# Fitting a minibinder to the helices of prefoldin

The surface this binder covers runs along the helices of an archaeal prefoldin subunit beta. It mixes oily leucine, isoleucine and phenylalanine side chains with the amides of asparagine and glutamine and the positive charges of lysine and arginine.

The target sequence is: MNKETEKKIQQLQLLEQNLSNIIMQKQTFQMHLMENENALKELEKTNKNAYKIIGTIMISSAKEDLKKELKEQKEILDLRIKNLEKQEKNFKEKAEEIQKEVMKEIK

The starting minibinder, 84 residues long, is: SEEEEKKAILRKLLELAKKLLAAEEKGDDEAFKKLAEEFRKVLKENPEVTEDIDDIFQDLFLEGEYPAEVIQNAMTMIQVILAE

Backbone model:
């Protein structure tokens, strides 16, 4: 196996490791999005003030203020997930490209 | 040579990405925006070199804040291309 093929295999390993990290990052934000959506559902069930937690402190907040904050957080989470999906696609495509080159050189 | 010019541009992009990451970690929004604009300018001025990375970075200049992981992922892709 020559040095150029070995170098491509190292690149492939780096891409696949980073792709695994991208998938984990996306799953974390998807979980936070689910928590955000659940909080919005529970907030709609009440007509009273609710509480939000900041670190270890619980603060009373108006329903409409909390709703606004949760919607703003949702927008940020949606954007971050969208960016990670785009990076996931780009990393997958580059890894597939290098894998095909390696397979041609090994055959 | 054309290959040396491509690598010089990619090294410039990698250095800018390192500075972006440092600015983001410090919370220096003003420095981050200036560096992001410079990064975007290099991409637009050198499309033949940056075609594979442009899609990764398209959203860098649309929003004010990027998470460190997005910048780190971009740096990895630049490093892979530099090794070619």

At the start, the binder's fourth helix supplies most of the interface, reaching from target Phe29 past Asn18 and Phe91 to Lys7. Each trial makes one or more changes to the best design so far. All structures and binding outcomes here are computed predictions, and none has been measured.

## 1. Do Asp59Asn, Thr76Ser and Ile81Lys improve predicted affinity?

No, predicted affinity is far poorer. In the starting binder, Asp59 rests against target Asn83, and Ile81 grazes target Lys94. Binder Thr76 lies against target Leu14, Asn18 and Phe91 and hydrogen-bonds to Asn18.

The variant cannot be placed reliably on the target, so its contacts are unknown. Losing threonine's methyl group or putting a positive charge near target Lys94 could hurt, but the effects cannot be separated. The starting design stays.

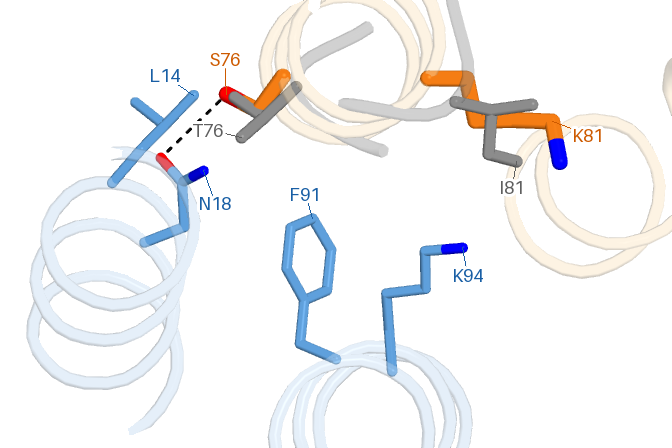
Thr76Ser and Ile81Lys are shown with target Leu14, Asn18, Phe91 and Lys94, with old side chains gray, new ones orange and target residues blue. These views use one predicted model apiece and draw its polar contacts as dashes; the text follows the consensus of the predictions, so the two can differ.

## 2. Which way do Phe57Gln and Ala83Ser move predicted binding?

Upward: predicted binding improves. Binder Ala83, at the end of the fourth helix, makes a backbone hydrogen bond to target Lys7. Serine brings a hydroxyl and bonds to target Gln11.

Binder loop position 57 has no lasting contact with either side chain, though its neighbor Ile56 leaves target Gln87. The new hydrogen bond may help, but neither change is tested alone. Both carry forward.

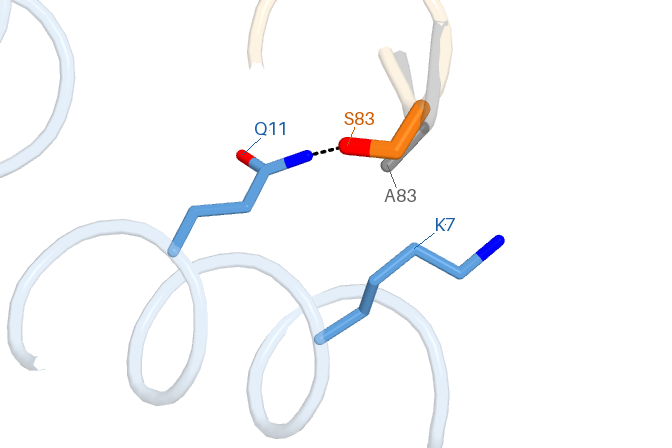
Ala83Ser is shown with target Lys7 and Gln11.

## 3. Does Ala74Leu compromise predicted binding?

Yes, severely. Binder Ala74, on the fourth helix, only brushes target Gln87, and leucine finds no steady partner. Binder Val70 loses its backbone hydrogen bond to target Gln87, and binder Asn73 loses its bond to target Gln25, although binder Asp59 gains one to Gln87. The added bulk probably disturbs how the helix sits, and alanine stays.

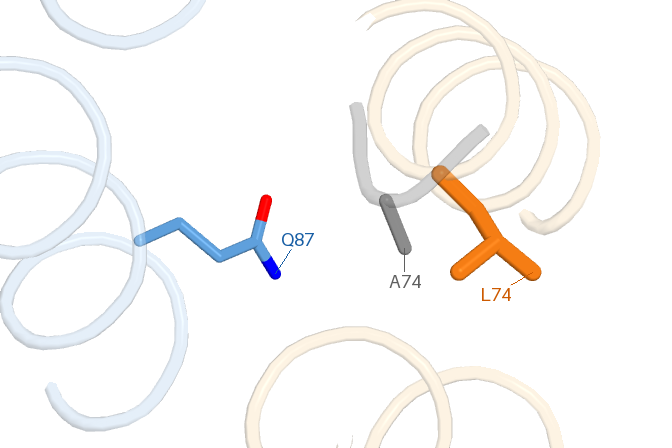
Ala74Leu is shown with target Gln87.

## 4. Does Thr76Val give better predicted affinity?

Yes, predicted affinity is better. In the best design so far, binder Thr76 touches target Leu14, Asn18 and Phe91, without its original hydrogen bond. Valine keeps the Asn18 and Phe91 contacts, and binder Asp52 gains a salt bridge to target Lys94.

Valine has nearly threonine's shape, with a methyl in place of the hydroxyl, which plausibly suits the neighboring aromatic ring. The change is kept.

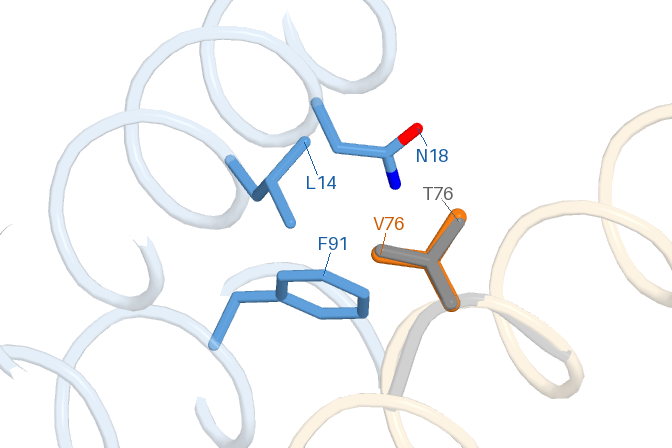
Thr76Val is shown with target Leu14, Asn18 and Phe91.

## 5. In which direction do Asn73Leu, Met77Glu and Ser83Ala shift predicted binding?

Steeply downward. Binder Asn73, midway along the fourth helix, hydrogen-bonds to target Asn18, Gln25 and Gln87, which a leucine side chain cannot do. Binder Met77 lies against target Asn90, Phe91 and Lys94, so glutamate would bring a charge beside an aromatic ring. Ser83Ala removes the hydroxyl near target Gln11.

Any of these could contribute, and the variant has no dependable modelled position to inspect. All are dropped.

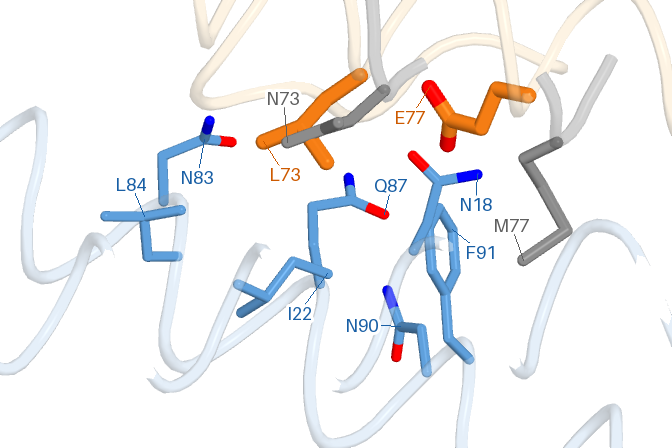
Asn73Leu and Met77Glu are shown with target residues including Asn18, Gln87, Asn90 and Phe91.

## 6. Do Gln57Met and Val76Asn weaken predicted binding?

Yes, they weaken it. Asparagine at binder position 76 still touches target Phe91 and now hydrogen-bonds to target Asn18, while binder position 57 remains without a steady partner.

However, the binder shifts. Its Val70 leaves target Gln87, its Glu69 stops resting on target Gln25, and its Asp52 approaches the like-charged target Glu97. The added hydrogen bond apparently fails to compensate, and neither change is kept.

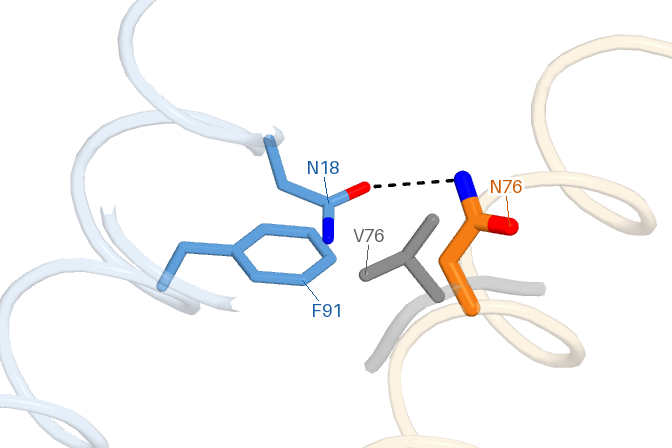
Val76Asn is shown with target Asn18 and Phe91.

## 7. Do Gln58Glu and Val70Ile raise predicted affinity?

Yes, predicted affinity rises. Binder Val70, early in the fourth helix, sits against target Gln87. The larger isoleucine reaches target Arg80 and Leu84 while preserving the backbone hydrogen bond to Gln87.

Binder Glu58, on the third helix, just reaches target Leu79, where glutamine had no lasting contact. Either the new packing or extra negative charge near a basic surface could help. Both changes carry forward.

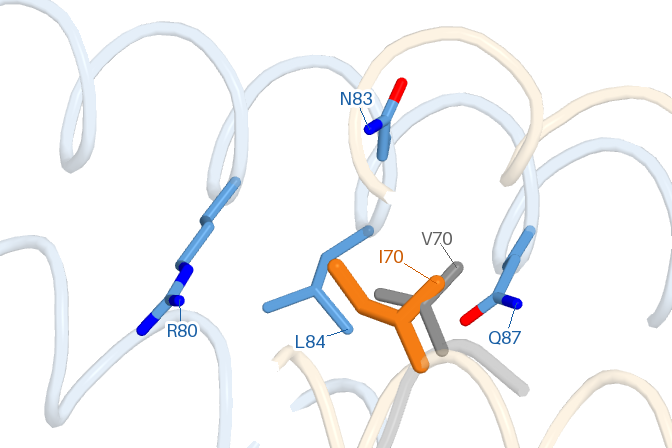
Val70Ile is shown with target Arg80, Asn83, Leu84 and Gln87.

## 8. Which way does Asn73Tyr move predicted binding?

Downward, by a large margin. Binder Asn73 hydrogen-bonds to target Asn18, Gln25 and Gln87 and nestles against Ile22. Tyrosine gives these up, bonding to target Asn90 while still touching Gln87 and Phe91, and the binder shifts. The ring seems too large for a site where a compact amide bridges the target's helices. Asparagine stays.

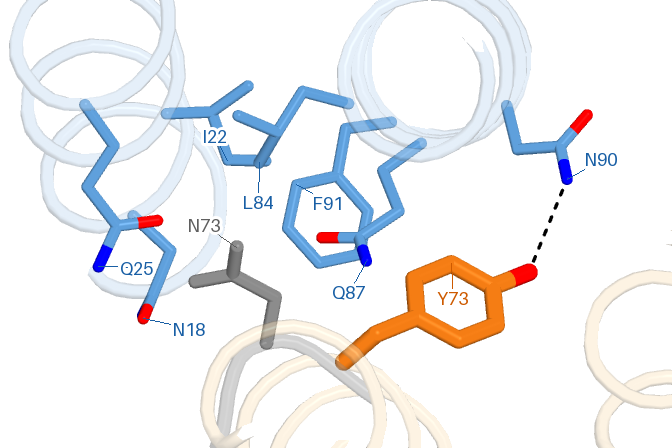
Asn73Tyr is shown with target residues including Asn18, Gln25, Gln87 and Asn90.

## 9. Do Asp29Lys, Glu63Ala and Ile70Val compromise predicted binding?

No, they improve it. Returning binder position 70 to valine trades packing against target Arg80 and Leu84 for Asn83 and Gln87, with the backbone hydrogen bond intact. Binder position 29, on the second helix, has no steady contact, and position 63, on the third, only skims target Ile76 before and after.

Elsewhere, binder Asp54 settles against target Lys86 and Gln87 and hydrogen-bonds to Asn90, as its loop neighbors Asp52 and Asp55 give up contacts. This rearrangement may underlie the gain. All three changes carry forward.

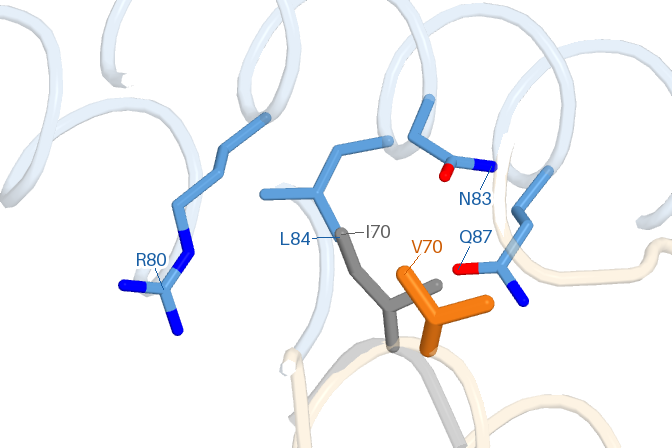
Ile70Val is shown with target Arg80, Asn83, Leu84 and Gln87.

## 10. Does Ser83Thr improve predicted affinity?

No, predicted affinity is poorer. Threonine keeps serine's hydrogen bond to target Gln11 and adds a backbone one, so the local contacts do not explain the decline. Farther away, binder Asp54 loses its salt bridge to target Lys86, and binder Glu84 nears the like-charged target Glu97, either of which may matter. Serine stays.

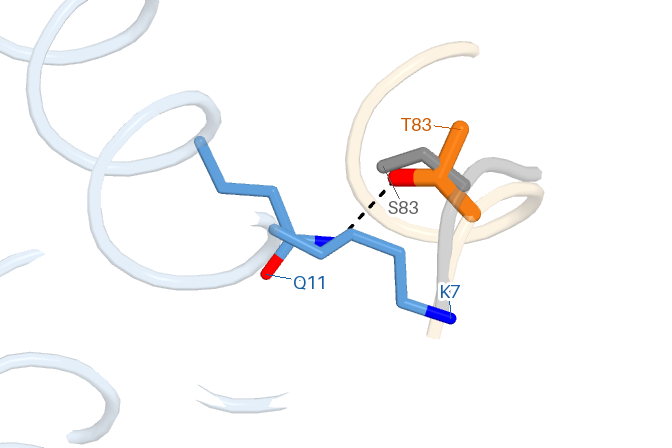
Ser83Thr is shown with target Lys7 and Gln11.

## 11. Where do Leu60Val, Ala63Gly and Ala68Gly take predicted binding?

Far downward. Binder Leu60, on the third helix, fits among target Ile76, Leu79, Arg80 and Asn83, and the shorter valine holds none of these contacts. Binder position 63 loses its light touch on target Ile76, while position 68 has no steady partner either way.

Lost packing is a likely cause, but glycines also tend to destabilize helices. The changes are discarded.

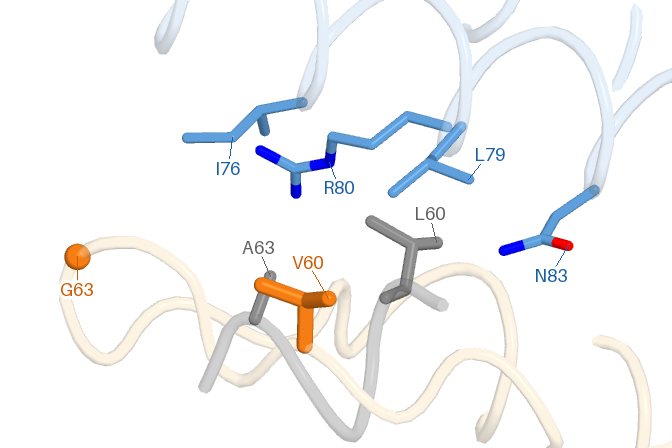
Leu60Val and Ala63Gly are shown with target Ile76, Leu79, Arg80 and Asn83.

## 12. Do Leu60His and Asn73Arg impair predicted binding?

Yes, greatly. Histidine reduces leucine's broad packing to a glancing contact with target Arg80. Arginine still lies against target Ile22 and Phe91 but lacks asparagine's hydrogen bonds to Asn18, Gln25 and Gln87. A hydrophobic patch and a polar network suffer together, so their shares of the loss are unclear. Neither change is kept.

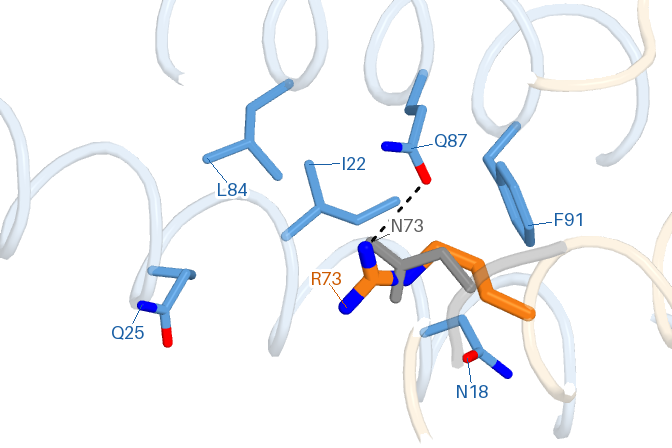
Asn73Arg is shown with target residues including Asn18, Ile22, Gln25, Gln87 and Phe91.

## 13. Do Gln57Phe and Val76Ser give better predicted affinity?

No, predicted affinity is much poorer. Binder Gln57 by now makes a backbone hydrogen bond to target Asn83, which disappears with phenylalanine. Serine keeps valine's contact with target Phe91 but loses Asn18, and binder Asp54 comes away from target Lys86 and Gln87. Thinner packing and a rearranged loop may both contribute, and both changes are dropped.

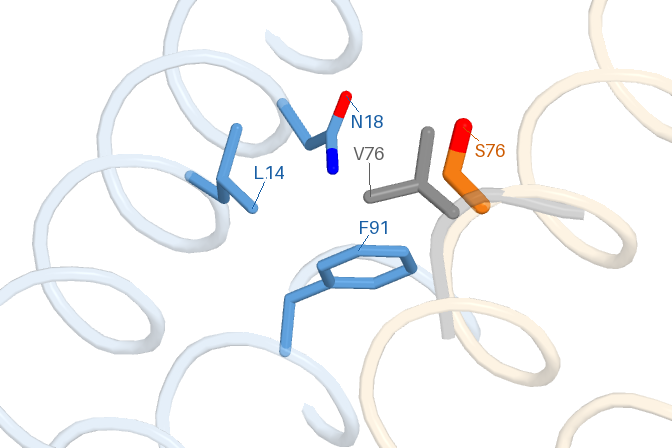
Val76Ser is shown with target Leu14, Asn18 and Phe91.

## 14. Which way do Asp54Asn, Leu60Gln and Ser83Ala shift predicted binding?

Sharply downward. Asparagine at binder position 54 preserves the packing and the hydrogen bond to target Asn90 but, being neutral, loses the salt bridge to Lys86. Glutamine exchanges leucine's packing for a hydrogen bond to target Asn83, and alanine gives up serine's bond to target Gln11. Each is a plausible cost, and none of the changes carries forward.

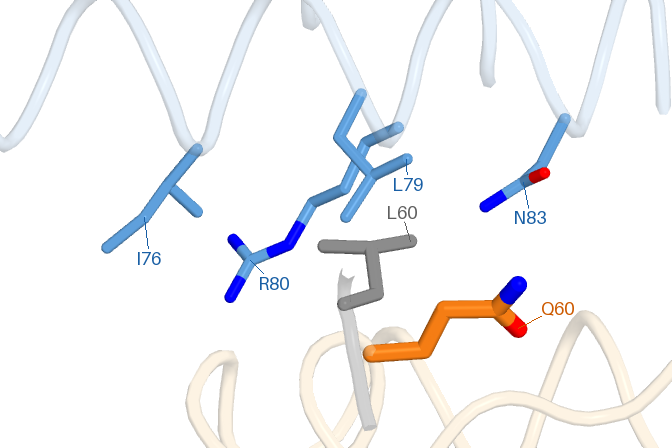
Leu60Gln is shown with target Ile76, Leu79, Arg80 and Asn83.

## 15. Do Val76Thr and Met77Phe compromise predicted binding?

Yes, heavily. Threonine adds target Leu14 to valine's contacts. Phenylalanine retains methionine's contacts with target Phe91 and Lys94 but swaps Leu15 for Asn90, and binder Asp54 loses its hold on target Lys86 and Gln87.

Trial 4 already favors valine over threonine, so the rigid ring cannot take all the blame, though it may fit less readily than flexible methionine. Both changes are dropped.

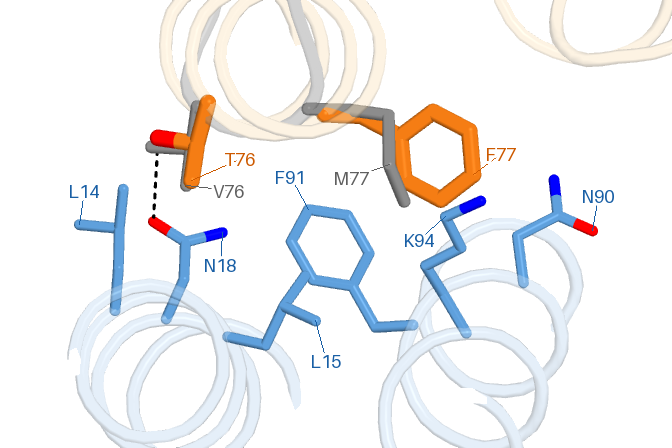
Met77Phe and Val76Thr are shown with target Leu14, Leu15, Asn18, Asn90, Phe91 and Lys94.

## 16. Does Ala63Glu raise predicted affinity?

No, predicted affinity falls a long way. Both side chains merely graze target Ile76, so direct contacts offer no explanation. Binder Asp54, however, loses contacts with target Lys86, Gln87 and Asn90, while binder Asp52 and Asp55 take up contacts there.

This largely reverses the loop rearrangement of trial 9, suggesting that alanine contributes indirectly to that earlier gain. Alanine stays.

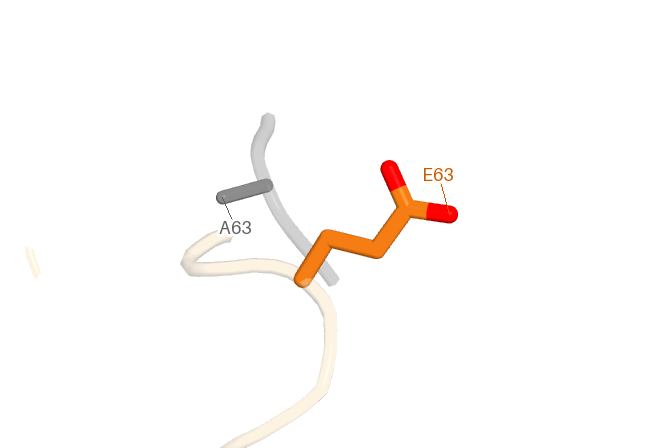
Ala63Glu is shown with the old binder laid onto the new pose and no target residue close enough to draw.

## 17. In which direction do Gln57Glu and Val80Tyr move predicted binding?

Downward: predicted binding deteriorates. Glutamate forms salt bridges with target Lys82 and Lys86 but loses glutamine's backbone bond to Asn83. Tyrosine, late in the fourth helix, reaches target Lys94 and Ile98 while giving up valine's Leu14 contact and backbone bond to Gln11.

Binder Asp54 also loses its salt bridge to target Lys86 and its bond to Asn90. The new contacts seem not to repay those displaced, and neither change is kept.

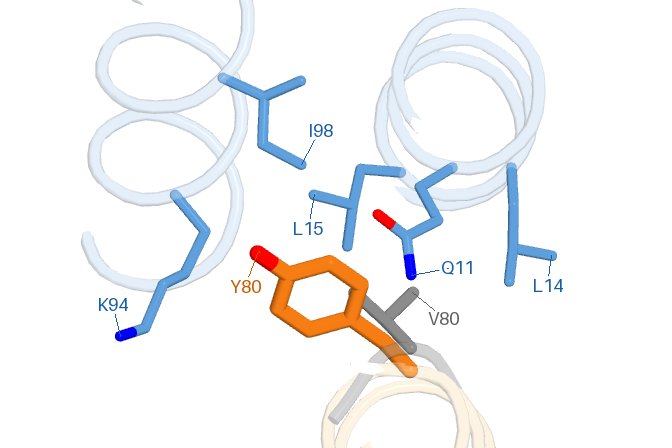
Val80Tyr is shown with target Gln11, Leu14, Leu15, Lys94 and Ile98.

## What this target wants from a binder

The best design overall comes from trial 9 and is predicted to bind far better than the start. It carries Asp29Lys, Phe57Gln, Gln58Glu, Glu63Ala, Thr76Val and Ala83Ser, with position 70 back at valine.

Its sequence is: SEEEEKKAILRKLLELAKKLLAAEEKGDKEAFKKLAEEFRKVLKENPEVTEDIDDIQEDLFLAGEYPAEVIQNAMVMIQVILSE

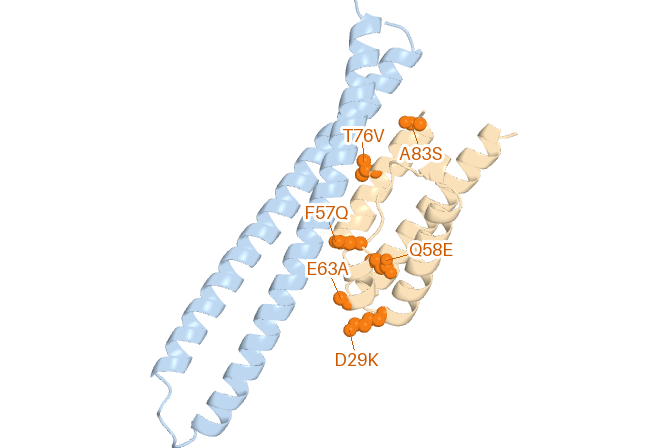
The whole final complex is shown with the target pale blue, the binder pale orange and side chains that differ from the start as orange spheres.

On the binder's fourth helix, the predictions favor a compact amide, Asn73, linking target Asn18, Gln25 and Gln87. Around it they favor moderately sized nonpolar side chains: valine or isoleucine at 70, Val76 and Met77 against target Phe91, and Val80 against target Leu14 and Leu15. Near the tip, the small hydroxyl side chain of binder Ser83 suits target Gln11.

Beside that helix, the favored design places binder Leu60 against target Ile76 and Leu79, and the negative charge of binder Asp54 beside target Lys86. The evidence for binder positions 54, 60, 70, 77 and 80 comes from combined changes, so those preferences are less certain.

Single changes argue against leucine at binder position 74, tyrosine at 73, glutamate at 63 and threonine at 76 or 83. The predictions favor keeping alanine at 63 and 74, even though these residues hardly meet the target, and avoiding new contacts that come at the expense of established ones.